Shaping a nanobody against a DUF4189 domain

An arginine sits in a loop near the end of this target, a DUF4189 domain-containing protein, with a leucine on one side and a tyrosine on the other. The starting binder, a 118-residue nanobody, was modelled against that loop and the neighboring strands.

Target sequence: MASPAARLLATTAALSLLASGSPARAEPAGPNLAAGYATCYGGAKRSYFDTGAWGGEAGTYRTSTRCRDINVRNASEFGTEACVVFVDRTDACNYLTYLPANSGFVTVATNVRDGVSFRIRFSNLRYEYEPLEAYHAF

Starting nanobody: EVQLVESGGGLVQPGGSLRLSCTASGMISSFFLMGWYRQAPGNQRELAATILSYGGPYYADSVKGRFTISRDKNTVYLQMNSLKPEDTAVYYCHLKQVDRRGRIVEYWGQGTQVTVSS

This is the structural model for those sequences.
């Protein structure tokens, strides 16, 4: 029979893991949240595509020294794919990256030079009935 | 070219059940949306249910709790329970995916008749 201490330890461990995991993700995107936070994720830009007519290209954005990579967090209630379009060079995707529903930041392009113009293109397959919300760190 | 083959329609009494299936073949990406739209005579085609290849289902309010969509690879199933006369319609299998240029491409089945009548 498990002791009362074993139940308390399991409960304490679960609470500790939740608390420890939360502060790292608290570098959230949002308007003016970058005050005092000059980090990659702290300066992320929001995009939002309401339901209705098709939409799903965010930007145009420009890479900076804040991030070595381009990263996207999917804040939508469904999973989607995203790619980077380097607009000065092409209108084609680099490659498709799957972003789970309510994801953390996922790298969608690696080793990108500073000062490069790009857009994020979503495979916004549910645009008729679910909004797509994402945050872009670059 | 993508082709959609539907089956499972028919005539049932109110309160009955039917199971539709649709198999997609051809050049299908790993990320796609499949599902069912329906059209009753004199009405516009309307969503019933969809499912993402990676992700959960979506249901119109009119069918929530009665219809269940599921997927096995490129085949989707619509389990329709507690059928009502207002569910009478042609049910069309639908697939959306994105081409290499980022455009949404849609495909439709030929439709299968579902009739709910005593």
């Amino acid at each position: 029979m498990a002791s009362p201490a074993a139940r308390l330890l399991a409960t304490t461990a679960a609470l500790s893991l939740l608390a420890s995991g939360s502060p790292a993700r608290a570098e959230p995107a949002g308007p003016n949240l970058a005050a005092g936070y000059a980090t990659c994720y702290g300066g992320a830009k929001r995009s939002y595509f309401d339901t209705g007519a098709w939409g799903g290209e965010a930007g145009t954005y420009r890479t900076s020294t804040r991030c070595r990579d381009i990263n996207v967090r999917n804040a939508s209630e469904f999973g989607t794919e995203a790619c980077v379009v380097f607009v000065d060079r092409t209108d084609a995707c680099n490659y498709l990256t799957y972003l789970p529903a309510n994801s953390g930041f996922v790298t969608v392009a690696t080793n990108v030079r500073d000062g490069v113009s790009f857009r994020i293109r979503f495979s916004n397959l549910r645009y008729e009935y679910e909004p797509l919300e994402a945050y872009h760190a670059f | 070219e993508v082709q959609l083959v539907e089956s499972g329609g028919g005539l049932v009494q109110p309160g009955g059940s039917l199971r539709l299936s649709c198999t997609a073949s051809g050049m299908i990406s790993s990320f796609f949306l499949m599902g069912w739209y329906r059209q009753a005579p004199g009405n516009q085609r309307e969503l019933a249910a969809t499912i993402l290849s990676y992700g959960g289902p979506y249901y119109a309010d009119s069918v929530k709790g009665r219809f269940t969509i599921s997927r096995d690879k490129n085949t989707v199933y619509l389990q329709m329970n507690s059928l009502k006369p207002e569910d009478t319609a042609v049910y069309y299998c639908h697939l959306k995916q994105v081409d290499r240029r980022g455009r949404i491409v849609e495909y439709w089945g030929q439709g299968t008749q579902v009739t709910v009548s005593s």

All structures and binding outcomes here were computed, and none was measured. Residues are numbered sequentially along each chain, without an antibody numbering scheme.

At the outset, the target's Arg126 and Leu125 lay against the binder's Leu33 in CDR1 and Leu52 in CDR2. Binder Phe31 covered an adjoining patch, while Lys96 in CDR3 formed a salt bridge with target Glu128. Each step made substitutions in the current lead, the best design so far, and was judged against it.

Step 1. Y54H and G56D, both in CDR2, had a positive predicted effect and gave a new lead. Binder Asp56 kept glycine's backbone hydrogen bond to target Arg126, and added packing on Phe78 and a hydrogen bond to the backbone of Gly79. Binder His54 still touched target Tyr98 but lost a backbone hydrogen bond to it. Aspartate's new contacts are a plausible source of the gain, though neither substitution was tested alone.

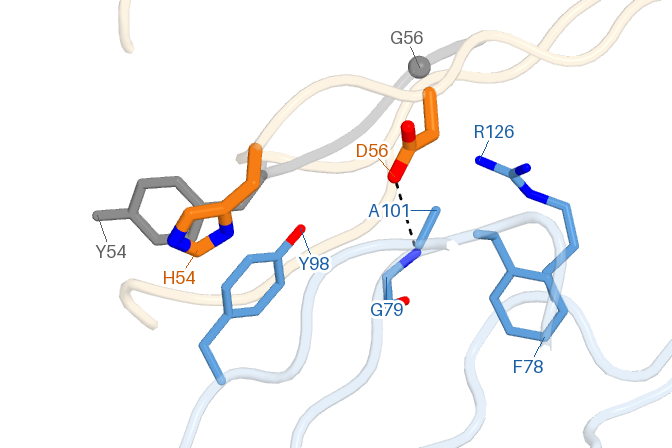
G56D and Y54H near target Phe78, Gly79, Tyr98 and Arg126, with old side chains in gray, new ones in orange and target residues in blue. These views use one predicted model apiece and draw its polar contacts as dashes; some don't hold up in repeat predictions, and the text doesn't count them.

Step 2. For L52S, D56T and Y58F, the predicted effect was strongly negative, and no reliable pose emerged. In the lead, all three CDR2 positions touched target Arg126, and binder Leu52 also lay against Phe78 and Leu125. Shrinking that leucine to a polar serine may have hollowed out the interface, but the substitutions cannot be separated.

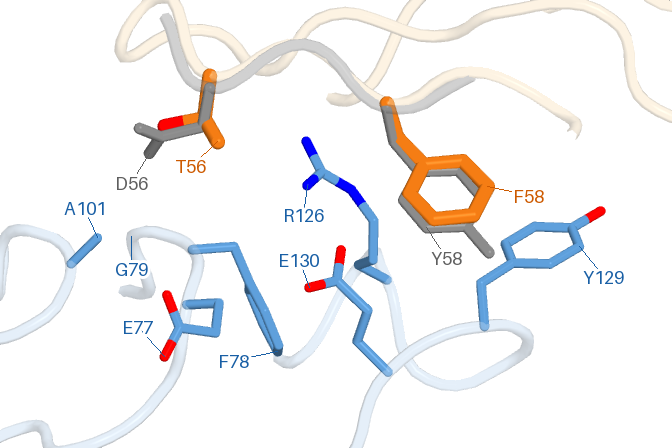
D56T and Y58F overlaid on the lead's pose, beside target Phe78, Gly79, Arg126 and Tyr129.

Step 3. The CDR3 substitutions K96N, G102I and I104Y had a large negative predicted effect, leaving the binder's placement uncertain. Binder Lys96 had paired with target Glu128 and hydrogen-bonded to the Leu125 backbone, and asparagine lacks both its charge and its reach. Tyrosine may also have crowded the spot where binder Ile104 met target Leu125 and Tyr127.

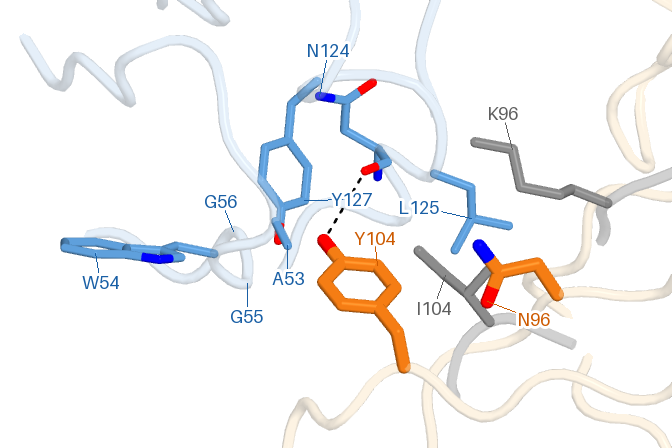
I104Y and K96N near target Trp54, Leu125 and Tyr127.

Step 4. H54K came next, and its positive predicted effect made it the current lead. Lysine packed on target Tyr98 just as histidine had, so the contacts do not explain the gain. A long, positively charged side chain can lie favorably along an aromatic ring, which is one possible reading.

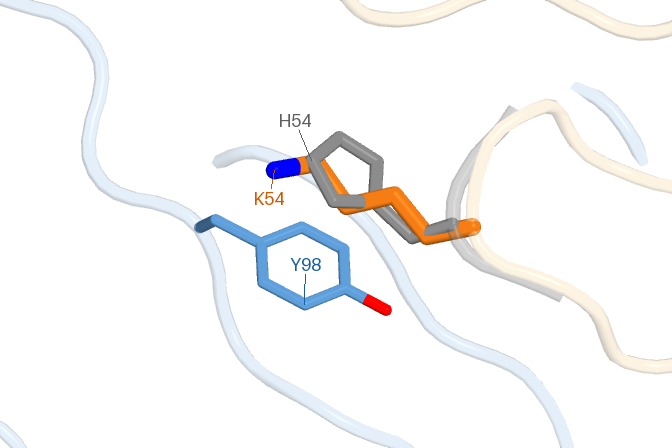
H54K beside target Tyr98.

Step 5. With T50E in CDR2, the predicted effect was essentially neutral, and the lead stayed. Threonine had only grazed target Arg126, whereas glutamate formed a salt bridge with it. Meanwhile, binder Glu106 came close to the like-charged target Glu128. That repulsion, or the cost of stripping water from the new charge, may have cancelled the benefit.

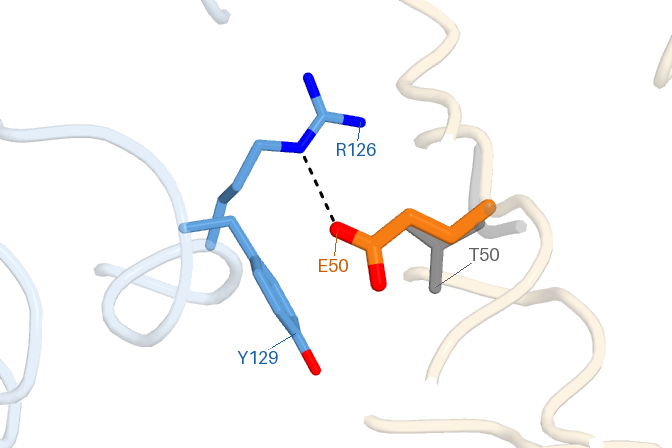
T50E near target Arg126 and Tyr129.

Step 6. D56E lengthened the side chain by one carbon, and the predicted effect was sharply negative. Glutamate retained aspartate's contacts with target Phe78, Gly79 and Arg126, although binder Phe31 slipped off Gly79. So small a difference hardly accounts for the drop, but the longer, more flexible chain may fit this spot poorly.

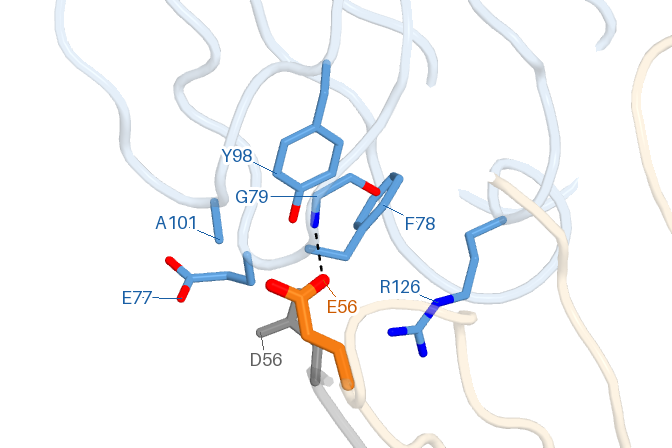
D56E among target Phe78, Gly79 and Arg126.

Step 7. A strongly negative predicted effect followed K54S. Serine still touched target Tyr98, but offers much less surface than lysine and no charge. Elsewhere, binder Tyr58 lost its packing on target Arg126 and binder Glu106 approached target Glu128, suggesting that the interface had shifted.

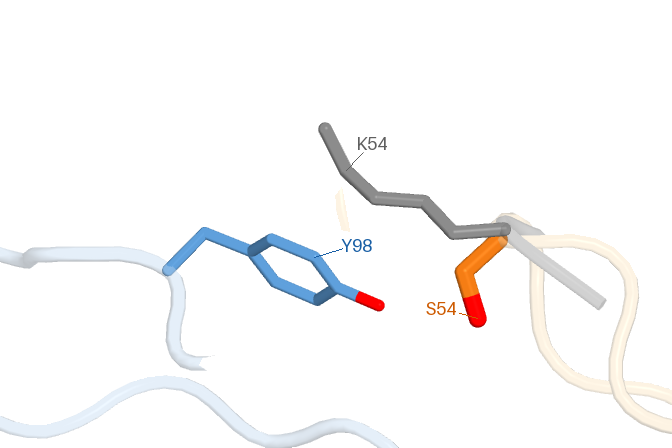
K54S beside target Tyr98.

Step 8. Pairing D56N with V98A in CDR3 was also strongly negative in its predicted effect. Asparagine preserved the hydrogen bonds to target Gly79 and Arg126 but no longer packed on Phe78, and alanine only brushed target Ser123, where valine had rested. Binder Arg101 gained a salt bridge to target Asp91 and a backbone hydrogen bond to Arg121, which evidently did not compensate.

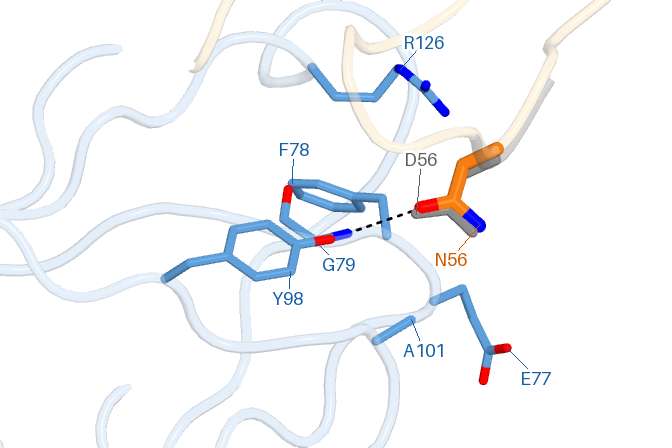
D56N near target Phe78, Gly79 and Arg126.

Step 9. Y58F, Q97Y and G102W together had a positive predicted effect, and all were carried into the new lead. Binder Gly102 had made no lasting contact, but tryptophan spread across target Cys83, Cys93, Leu96, Arg121 and Phe122, a largely nonpolar patch suited to a broad ring. Binder Phe58 kept tyrosine's contacts, Tyr97 stayed peripheral, and Thr50 gained a hydrogen bond to target Arg126. Tryptophan is the likeliest contributor, though it was not tested alone.

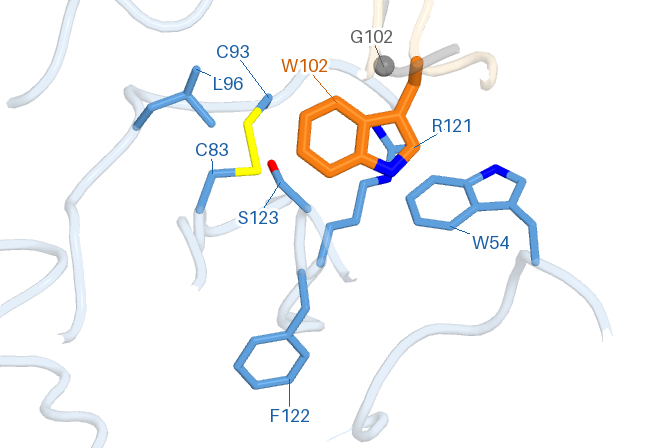
G102W with target Cys83, Cys93, Leu96, Arg121 and Phe122.

Step 10. On its own, D56L had a large negative predicted effect, with no dependable pose. Leucine is close to aspartate in size and shape, but its side chain cannot hydrogen-bond to the backbone of target Gly79. Together with the glutamate result, this suggests that both polarity and length matter here.

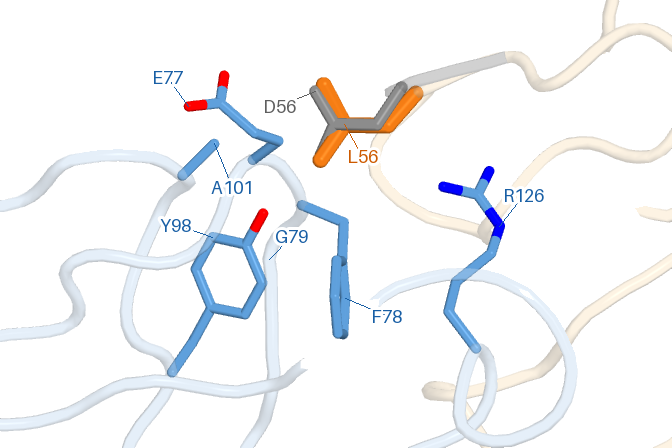
D56L overlaid on the lead's pose, near target Phe78, Gly79 and Arg126.

Step 11. The predicted effect of F31L, L33M and K54S was negative. Binder Leu31 held on to target Thr80, Glu81 and Leu125 but lost Tyr98 and Ser123, which the larger ring had reached. Binder Met33 and Ser54 kept their predecessors' partners, and Ser30 gained a hydrogen bond to target Glu81. Since K54S had already been unfavorable alone, the CDR1 substitutions cannot be assigned the loss.

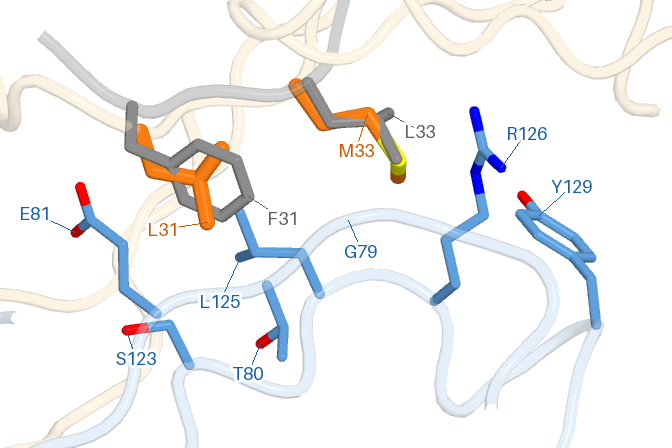
F31L and L33M near target Thr80, Glu81, Leu125 and Arg126.

Step 12. Combining F31L, L33F and D56L produced a strongly negative predicted effect and no trustworthy pose. D56L had done the same alone, so this says little about whether a phenylalanine at binder position 33 could fit against target Leu125 and Arg126.

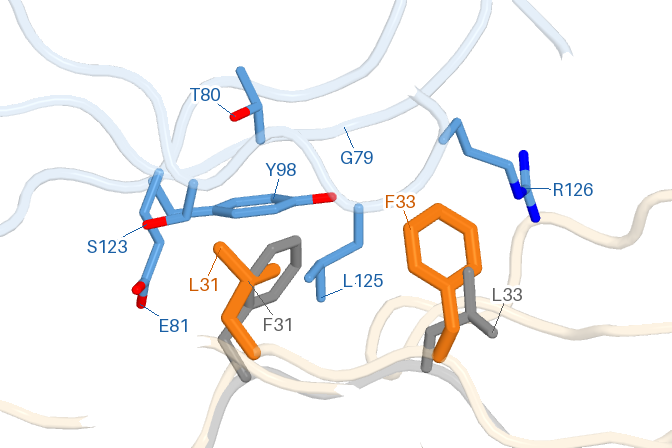
F31L and L33F overlaid on the lead's pose, near target Tyr98, Leu125 and Arg126.

Step 13. For L33I, I51A and L52G, the predicted effect was heavily negative. Glycine gave up all of binder Leu52's packing on target Phe78, Leu125 and Arg126. Binder Ile33 reached Leu125 but no longer Arg126, and Ala51 lost a marginal contact. The combination probably stripped too much nonpolar cover from the middle of the site.

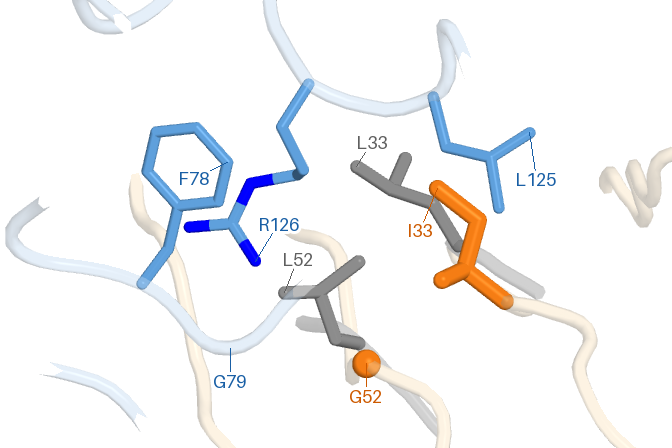
L52G and L33I near target Phe78, Leu125 and Arg126.

Step 14. I51W, Y97H and R100K had a negative predicted effect. Before and after, binder positions 51 and 97 merely skimmed the target, and position 100 made no stable contact. Binder Thr50 lost its hydrogen bond to target Arg126, while binder Lys96 and Val98 lost packing on target Tyr127 and Trp54, respectively. The cost may therefore have been indirect, through loop shape.

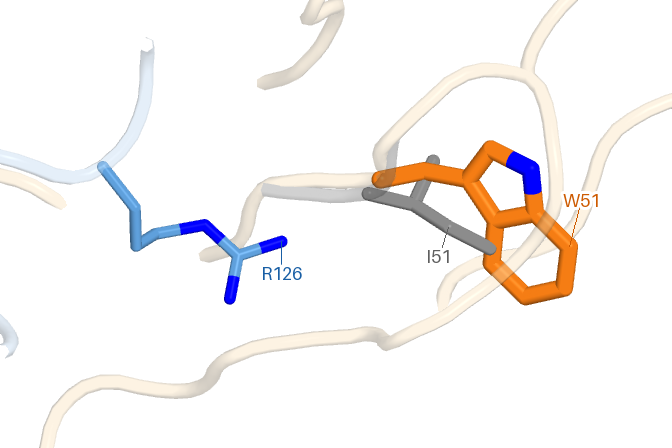
I51W beside target Arg126.

Step 15. With K96M and W102D, the predicted effect was strongly negative and the complex could not be placed with confidence. Methionine cannot reproduce lysine's salt bridge to target Glu128 or its hydrogen bond to the Leu125 backbone. Aspartate put a small charged group where tryptophan had covered the patch around target Phe122. Either change could have been costly.

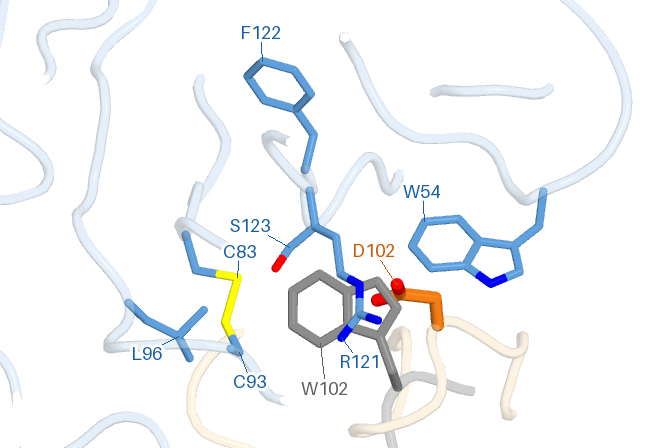
W102D overlaid on the lead's pose, near target Cys83, Cys93, Leu96 and Phe122.

Step 16. F31M, D56N and Y97L brought a large negative predicted effect. Binder Met31 reached target Thr80, Glu81 and Tyr98 but let go of Ser123 and Leu125. Binder Asn56 kept aspartate's contacts without its charge, and Leu97 remained at the margin. Binder Leu33 and Thr50 also lost their hold on target Arg126, hinting at a general loosening.

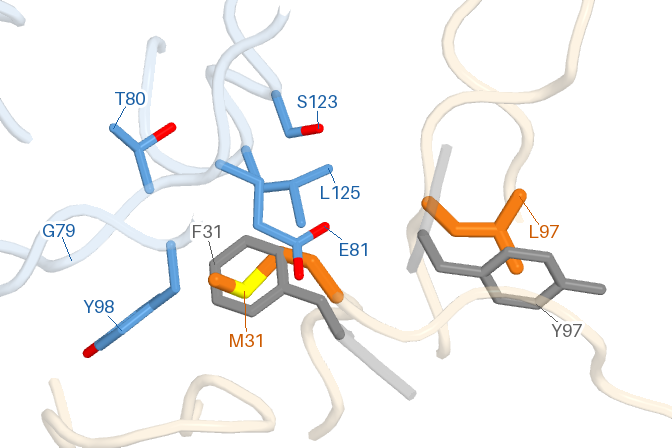
F31M and Y97L near target Thr80, Glu81, Tyr98, Ser123 and Leu125.

Step 17. The pair F31R and P57Y was strongly negative in predicted effect, and no convincing pose remained. Arginine might seem a match for target Glu81, but it replaced a ring that also packed on Tyr98 and Leu125, where a charge may be hard to bury. Binder Pro57 had hardly touched the target, though its rigidity may have supported CDR2.

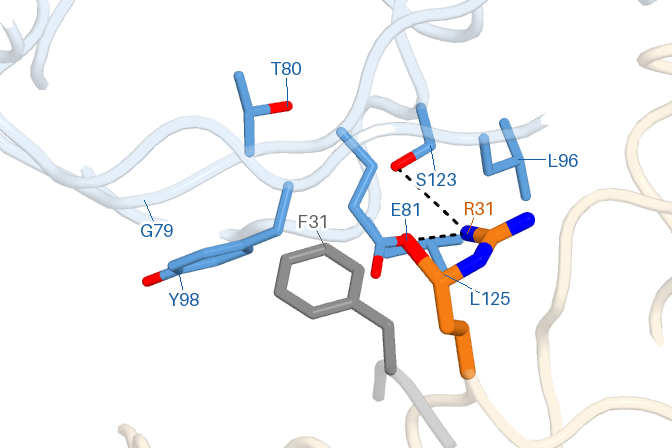
F31R overlaid on the lead's pose, near target Glu81, Tyr98 and Leu125.

Step 18. F31S, F32Y and I104S had a strongly negative predicted effect. Binder Ser31 traded phenylalanine's broad packing for a hydrogen bond to target Glu81, and Tyr32 stayed at the fringe. Binder Ser104 only grazed target Trp54, whereas isoleucine had packed on both Trp54 and Tyr127. The new polar contact apparently could not replace the lost nonpolar surface.

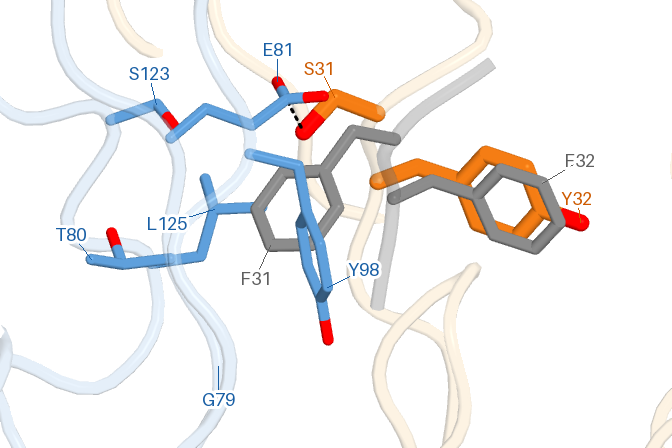
F31S and F32Y near target Glu81, Tyr98 and Leu125.

The lead from step 9 was the best design overall, carrying Y54K, G56D, Y58F, Q97Y and G102W relative to the start. Its predicted binding was far better than the starting nanobody's, and its interface was modelled with confidence.

Final nanobody: EVQLVESGGGLVQPGGSLRLSCTASGMISSFFLMGWYRQAPGNQRELAATILSKGDPFYADSVKGRFTISRDKNTVYLQMNSLKPEDTAVYYCHLKYVDRRWRIVEYWGQGTQVTVSS

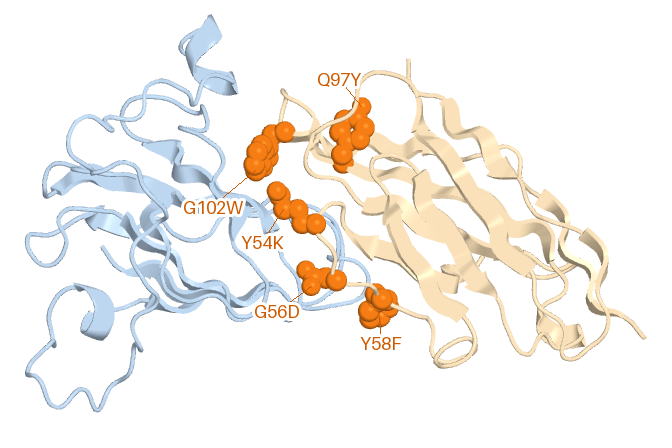
The whole final complex, with the target in pale blue, the binder in pale orange and side chains that differ from the start as orange spheres.

The predictions favor a binder that surrounds target Leu125 and Arg126 with nonpolar side chains: phenylalanine at binder position 31, leucines at 33 and 52, and an aromatic ring at 58. In CDR3, they favor Lys96 to meet target Glu128, Val98 and Ile104 against target Trp54, and tryptophan at 102 over the patch around target Phe122. These preferences come from combined substitutions and modelled contacts, so their individual weights are uncertain.

The most direct evidence is in CDR2. At binder position 56, the predictions favor a short aspartate that hydrogen-bonds to the target's Gly79 backbone, over either glutamate or leucine. At binder position 54, they favor lysine over histidine or serine against target Tyr98. They argue against shrinking the main packing residues or making them polar, and an extra salt bridge to target Arg126 brought no predicted gain.